# Fitting a nanobody to a Pseudonocardia sigma-70-like protein

How can a binder cover greasy side chains without stranding the charges beside them? This largely helical site on a sigma-70-like protein from Pseudonocardia mixes leucines and aromatic rings, which favor burial, with arginines and carboxylates, which are costly to take out of water.

Target sequence: MVPGARELAGLLRGIRGGDLDALRRLYDATGALVFGTLFTALQDQDRATEATERCFLWLWRTAPSVDSGHPCALTFLLRAVRRELADPPPEP

Starting nanobody: DVQLVESGGGLVQAGGSLRLSCAASGFTFRYSVMYWGRQAPGKGREWVSDIDEPGGDTYYASSVKGRFTISRDNAKNTLYLQMNNLKPEDTALYYCVKIFIRGGRLIDVWGQGTQVTVSS

Co-folded model of the target and the binder:
């Protein structure tokens, strides 16, 4: 079940303020969707897990610098997924 | 087990410098985004800086930008924080942090911390 727009906005505001619990709650709510999307593209469970980590950490790193407006956390996550699929890290 | 061991803290006069180190083990360091956080007395935790896997992309809180430099040595599994022009408000317990997914949960591991005290 995906949280409503008001709940997602509150989580993003917490993430902007450095509240790691907000990031964890966002992951709990949306992480399976992000992982599933990445797994479909990568076809490797470990790589999809690592890419999922980078998506949420990218959101964490970039949220404090997002300007005005009311961006949806799912929009940030979608951009993170697109970024991962366009420029994946080298294999270990 | 993930282990993070900070060192290099101490007492220093305002305007001085310190270099913190974090020895990391229990995970593949060179594939991990790494963070420094701090907690001043009576205050909540504050994120200070982070660095991407190869070390080319860094972030700094506005309160430390231009004075602190994060770096890493992937061959030694070590994260660094060079702190210059220290101010009394930088007094805090400084932590090395890793955020990752384990068992379907997003978790954070913090080291024990190293105390930095800046006297005026």
């Amino acid at each position: 079940m995906v949280p409503g727009a008001r709940e997602l906005a509150g989580l993003l505001r917490g993430i902007r303020g450095g509240d790691l619990d907000a990031l964890r709650r966002l992951y709990d709510a949306t992480g399976a969707l992000v992982f599933g999307t990445l797994f479909t593209a990568l076809q490797d469970q470990d790589r999809a897990t690592e890419a999922t980590e980078r998506c949420f950490l990218w959101l964490w790193r970039t949220a404090p610098s997002v300007d005005s407006g009311h961006p949806c956390a799912l929009t940030f996550l979608l951009r993170a997924v697109r970024r991962e699929l366009a420029d994946p890290p080298p294999e270990p | 087990d993930v282990q993070l061991v900070e060192s290099g803290g101490g007492l220093v006069q305002a305007g001085g410098s310190l270099r913190l180190s974090c020895a990391a083990s229990g995970f593949t360091f060179r594939y991990s985004v790494m963070y420094w956080g701090r907690q001043a007395p009576g205050k909540g935790r504050e994120w200070v800086s982070d660095i991407d896997e190869p070390g080319g992309d860094t972030y700094y809180a506005s309160s430390v930008k231009g004075r602190f430099t994060i770096s890493r040595d992937n061959a030694k599994n070590t994260l660094y924080l060079q702190m210059n022009n220290l101010k009394p408000e930088d007094t805090a317990l400084y932590y090395c942090v890793k955020i990752f997914i384990r068992g379907g949960r997003l978790i954070d591991v913090w080291g024990q911390g190293t105390q930095v005290t800046v006297s005026s």

All structures and binding effects here are computed, and none has been checked by experiment. Residues are numbered sequentially along each chain, not by an antibody scheme, and mutations are always in the binder.

## 1. V33A and I99F

In the starting design, V33 of CDR1 rests against target R61, and I99 of CDR3 against target L57. Computed binding goes up, making this mutant the best design so far.

F99 reaches target L20, L23, F56, L57 and W60, while A33 meets target R54. The binder shifts: its W47 leaves target G18 and L20 for R61, and its E53 forms a salt bridge with target R54. The larger ring plausibly fills a hydrophobic hollow, though either mutation could contribute.

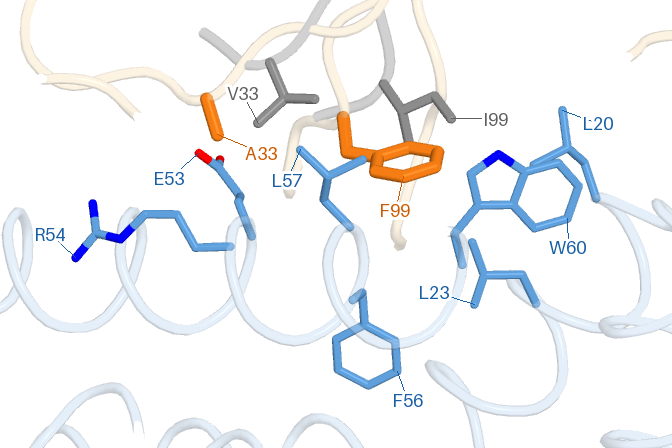
I99F and V33A near target L20, L23, R54, F56, L57 and W60, with old side chains gray, new ones orange and target residues blue. In every panel, a dashed line is a polar contact in that particular model; the text goes by what most predictions agree on, which may be fewer bonds.

## 2. E53D and F99I

Binder E53, in CDR2, pairs with target R54, and F99 sits in the target's hydrophobic cluster. The predicted effect is negative, so neither mutation stays.

The shorter D53 holds no lasting contact, and I99 reaches only target L57. Lost packing, the lost salt bridge or both may be responsible.

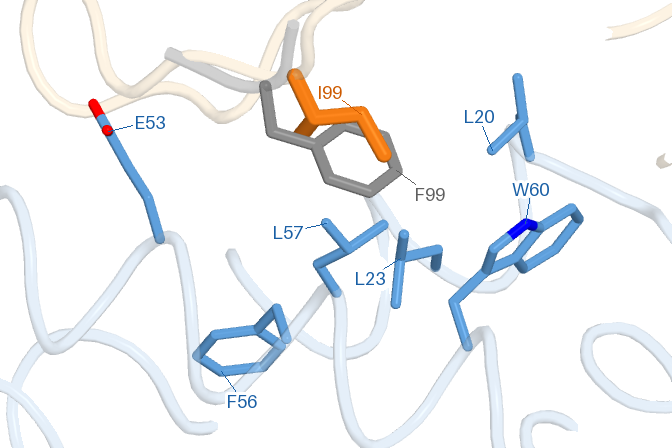
F99I among target L20, L23, F56, L57 and W60.

## 3. D50Q and P54I

In CDR2, D50 touches target L57 and forms a salt bridge with R61, while P54 has no consistent partner. Computed binding is about the same, and the pair is not kept.

Q50 replaces the salt bridge with a hydrogen bond to the backbone of target L57, and I54 reaches target P90. Gains and losses may cancel.

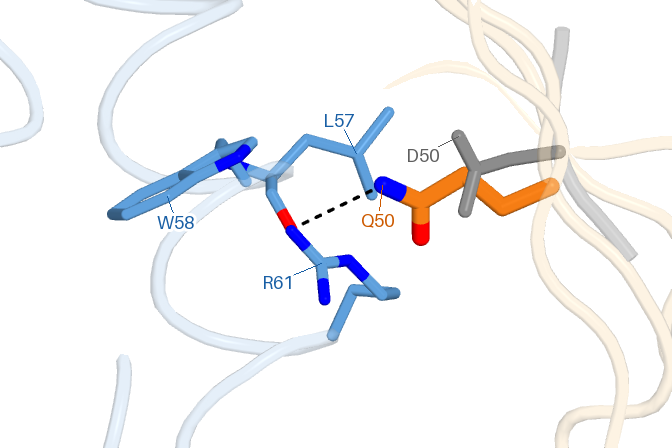
D50Q beside target L57, W58 and R61.

## 4. Y59D and I101K

Y59 of CDR2 leans on target R61 and hydrogen-bonds to R83. I101 of CDR3 nestles among target Y27, T49, T52 and E53, with a backbone hydrogen bond to the last. The result is a large predicted loss, and both mutations are dropped.

The model cannot place this mutant reliably, so its contacts are unknown. Burying lysine's charge may be costly, as may losing the tyrosine ring.

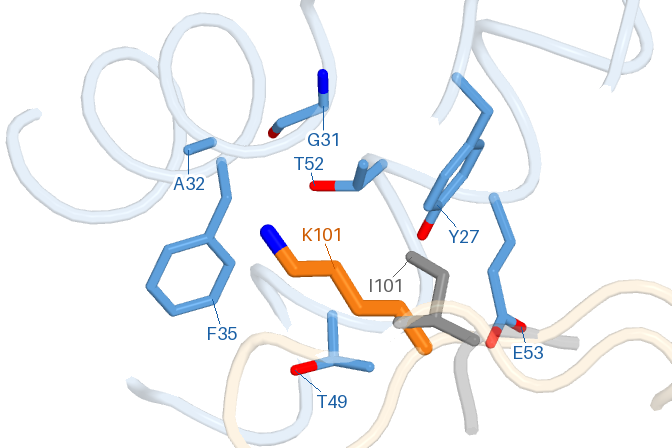
I101K with target Y27, T49, T52 and E53.

## 5. K98H and F100Y

Both CDR3 residues face target E53: K98 makes a salt bridge, and F100 only grazes it. Computed binding falls sharply, leaving the best design so far unchanged.

No dependable bound structure emerges. Histidine is shorter than lysine and mostly neutral, so it probably gives up the bridge, but the added hydroxyl at position 100 could also matter.

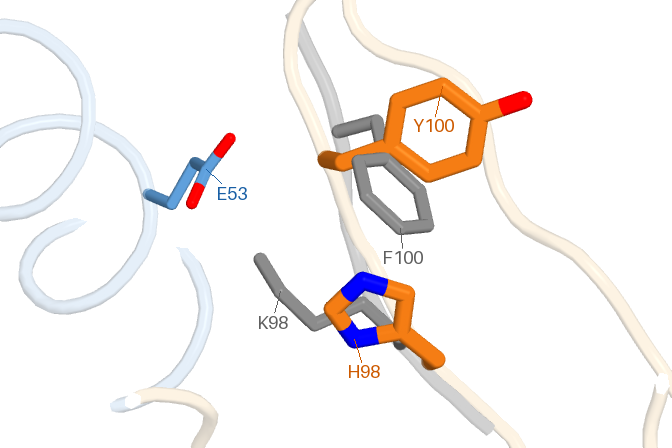
K98H and F100Y near target E53.

## 6. R105Q

R105 in CDR3 brushes target Y27 and D28. The predicted effect is neutral, and arginine stays.

Q105 skims target Y27 alone. A positive charge this loosely engaged apparently adds little, even near an aspartate.

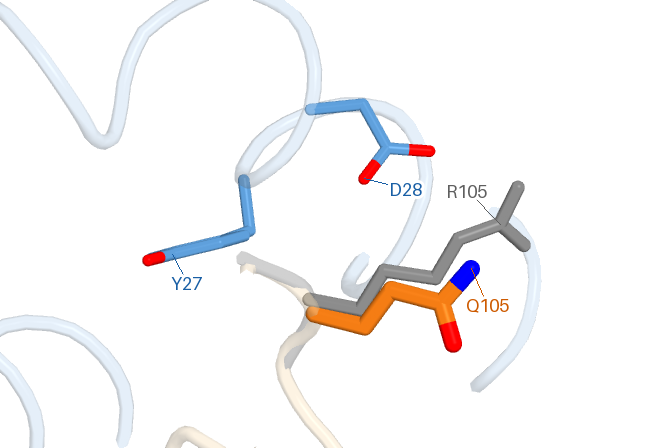
R105Q beside target Y27 and D28.

## 7. F100V and I101N

Binder F100 has only glancing contact with target E53, whereas I101 is tucked against target Y27, T49, T52 and E53. By the model, this mutant is much less likely to bind, and it is set aside.

Its placement is uncertain. A polar amide may be a poor substitute for packed isoleucine, while valine could alter the loop's shape.

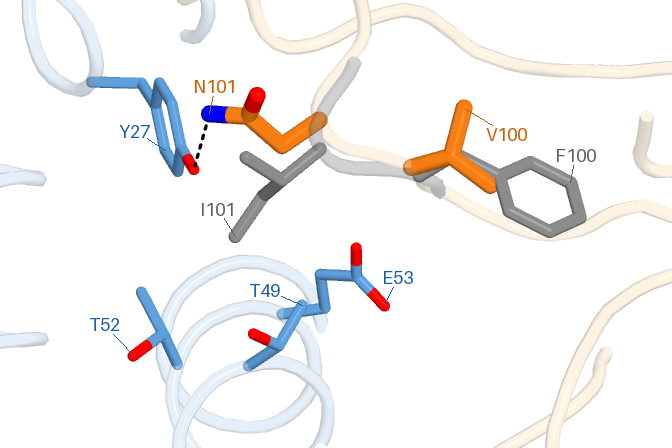
I101N and F100V with target Y27, T49, T52 and E53.

## 8. F99T and G104Y

In CDR3, F99 occupies the hydrophobic cluster, and G104 lightly touches target Y27 and D28. The predicted effect is strongly negative, so neither mutation carries forward.

There is no trustworthy complex to inspect. Threonine is probably too small and polar to replace the ring, and the loop may need glycine's backbone freedom.

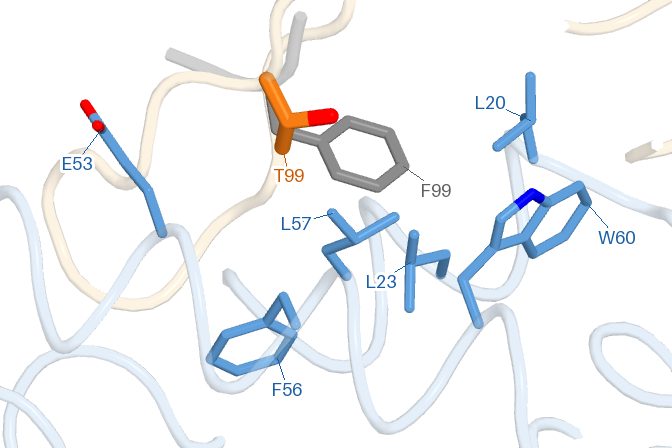
F99T, overlaid on the earlier design's pose, among target L20, L23, F56, L57 and W60.

## 9. F99M and I101L

Binder F99 lies against the cluster around target F56 and L57, and I101 against the patch around target Y27 and T52. Computed binding drops steeply, and the earlier residues remain.

Although both replacements are hydrophobic, the model finds no convincing fit. This suggests that shape matters as well as greasiness at one or both positions.

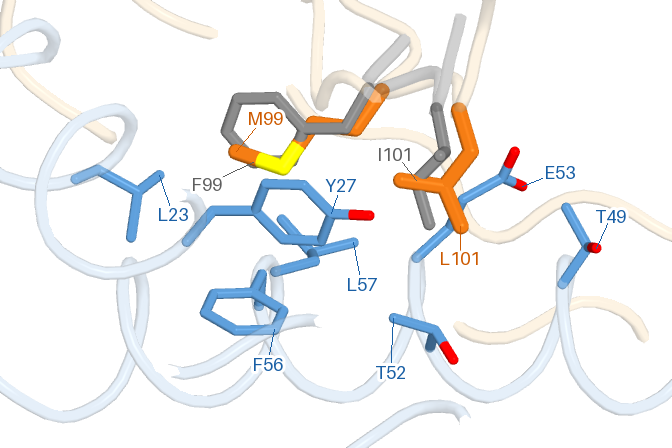
F99M and I101L with target L23, Y27, T49, T52, F56 and L57.

## 10. L106F and D108W

Later in CDR3, L106 contacts target L23, Y27 and F56, and D108 pairs with target R24. A large predicted loss follows, and the mutant is discarded.

The new contacts cannot be read with confidence. Two bulky rings may crowd the interface, and tryptophan cannot preserve the salt bridge.

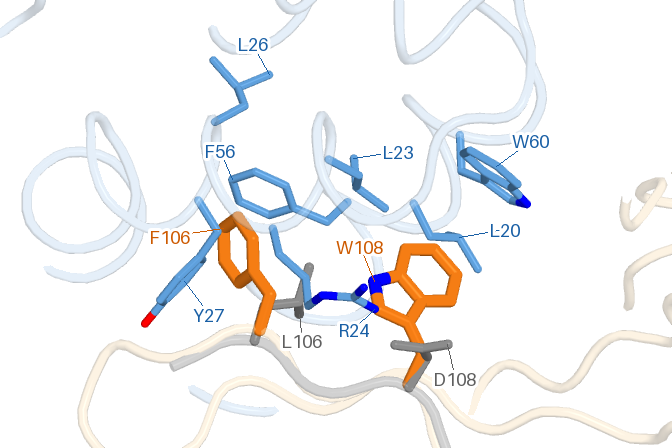
L106F and D108W, overlaid on the earlier design's pose, near target L20, L23, R24, Y27 and F56.

## 11. Y35T and L106F

Y35 of CDR1 covers target L57 and W60, while L106 fits against target L23, Y27 and F56. The model makes binding far less likely, so neither change is retained.

Again the bound arrangement is unresolved. Two losses sharing L106F cast suspicion on that ring, but shrinking Y35 could be damaging by itself.

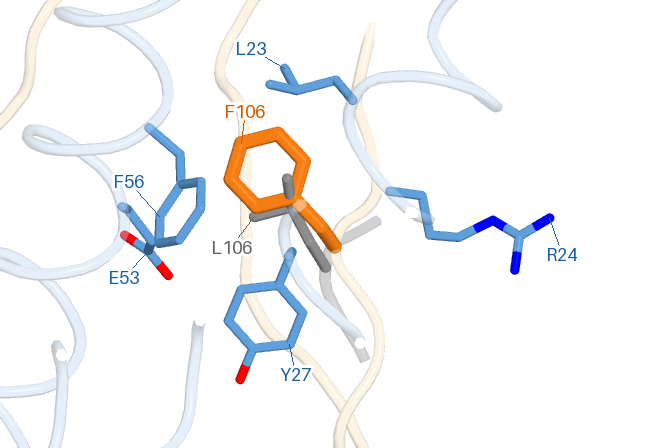
L106F beside target L23, R24, Y27 and F56.

## 12. E53P

Binder E53 in CDR2 lies along target R54 and forms a salt bridge with it. The mutation brings a predicted gain and gives a new best design so far.

P53 has no stable target contact, so the contacts do not explain the gain. Proline may stiffen the loop helpfully. The bridge looks dispensable, which points toward F99I as the trouble in mutant 2.

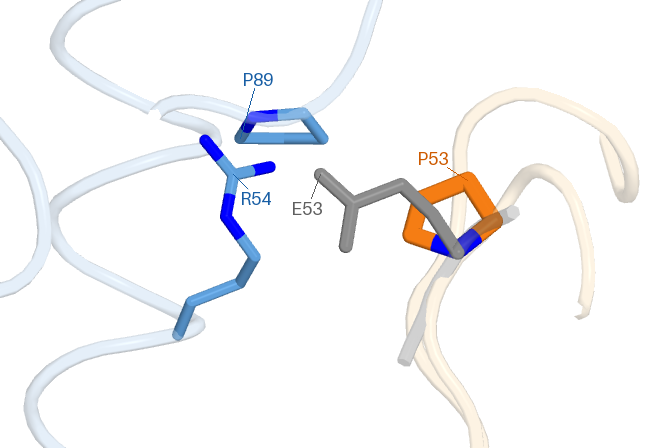
Binder E53P near target R54 and P89.

## 13. P54A and F99I

Binder P54 now rests on target P90, and F99 still fills the hydrophobic cluster. Computed binding goes down, and mutant 12 remains the best design so far.

A54 scarcely reaches target P90, and I99 keeps only target L57. Binder I101 also loses target T49, and binder L106 loses target L23. The echo of mutant 2 supports a role for the ring, although F99I is never tested alone.

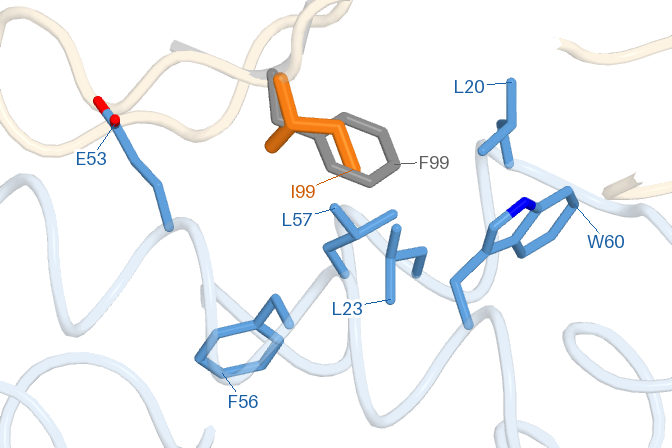
F99I with target L20, L23, F56, L57 and W60.

## 14. P54V and G55T

In CDR2, P54 contacts target P90, while G55 has no regular partner. The predicted effect is positive, and both mutations join the best design so far.

V54 settles against target R54 and P89, and T55 grazes target D87. Binder A33 adds contacts with target E53 and L57, and binder D57 no longer sits near the like-charged target D87. Better packing and less repulsion may both help, but neither mutation can be credited alone.

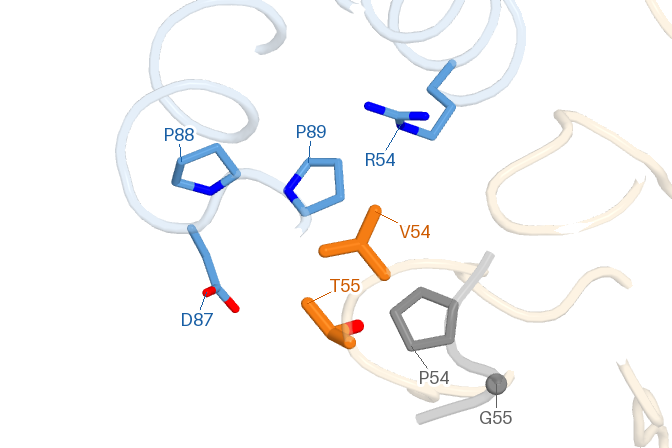
P54V and G55T near target R54, D87, P88 and P89, with the old binder overlaid on the new pose.

## 15. I101V and L106N

These CDR3 residues share target Y27; I101 also touches target T49, T52 and E53, and L106 touches target L23 and F56. Computed binding goes far down, and the pair is rejected.

No reliable pose is found. Trimming one side chain and making the other polar probably erodes the packing around target Y27.

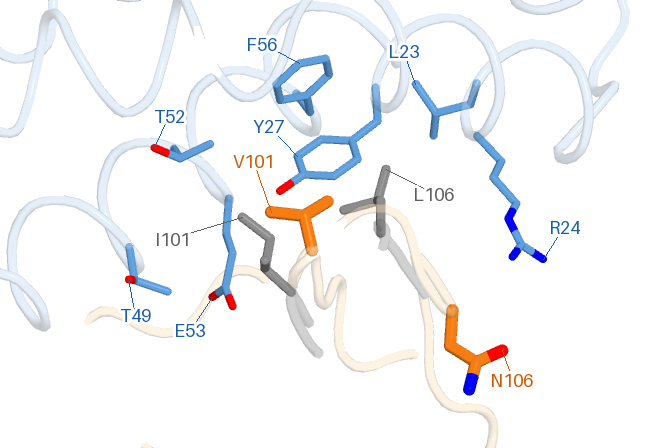
I101V and L106N among target L23, Y27, T49, T52, E53 and F56.

## 16. R105Q and D108H

Binder R105 skirts target Y27 and D28, while D108 touches target L20 and pairs with R24. The outcome is a predicted loss, and neither mutation is adopted.

Q105 still brushes target Y27. H108 keeps target L20 but loses the salt bridge, and binder F99 slips off that leucine. Since R105Q alone is neutral in an earlier background, D108H is the likelier cause.

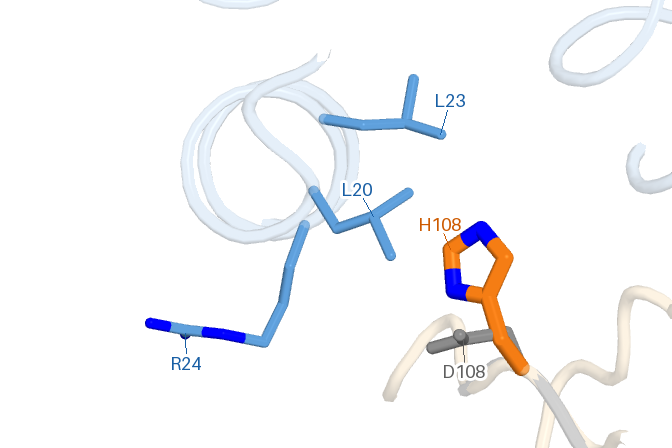
D108H beside target L20, L23 and R24.

## What the target wants from a binder

The best design overall is mutant 14, carrying V33A, E53P, P54V, G55T and I99F. Its computed binding is far above that of the start, and its interface is modeled with moderate confidence.

Final nanobody: DVQLVESGGGLVQAGGSLRLSCAASGFTFRYSAMYWGRQAPGKGREWVSDIDPVTGDTYYASSVKGRFTISRDNAKNTLYLQMNNLKPEDTALYYCVKFFIRGGRLIDVWGQGTQVTVSS

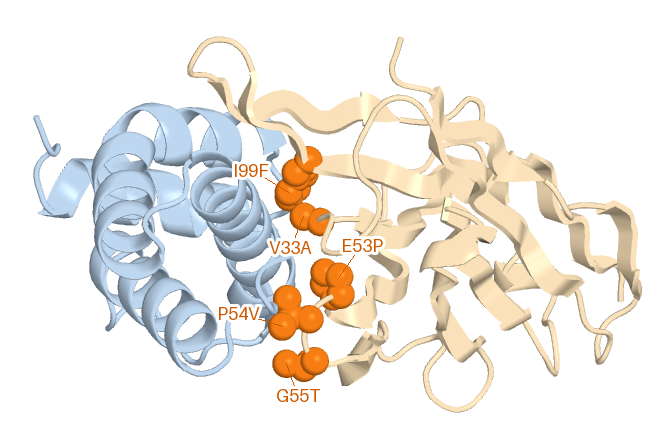
The final complex, with the target pale blue, the binder pale orange and side chains that differ from the start as orange spheres.

The predictions favor a closely fitted hydrophobic core in CDR3: phenylalanine at 99 against target L20, L23, F56, L57 and W60, with isoleucine at 101 and leucine at 106 around target Y27. Binder Y35 extends this surface. Around it, they favor keeping binder K98 opposite target E53 and binder D108 opposite target R24.

Other charges appear more negotiable, including those at binder positions 50, 53 and 105. In CDR2, the model prefers proline, valine and threonine at 53 to 55, near target R54 and the proline-rich tail.

The changes to avoid, by these predictions, are shrinking, reshaping or adding polarity to the core side chains, enlarging position 106, and removing the two CDR3 salt bridges. Most of that evidence comes from paired mutations, so it supports the overall pattern more firmly than any single substitution.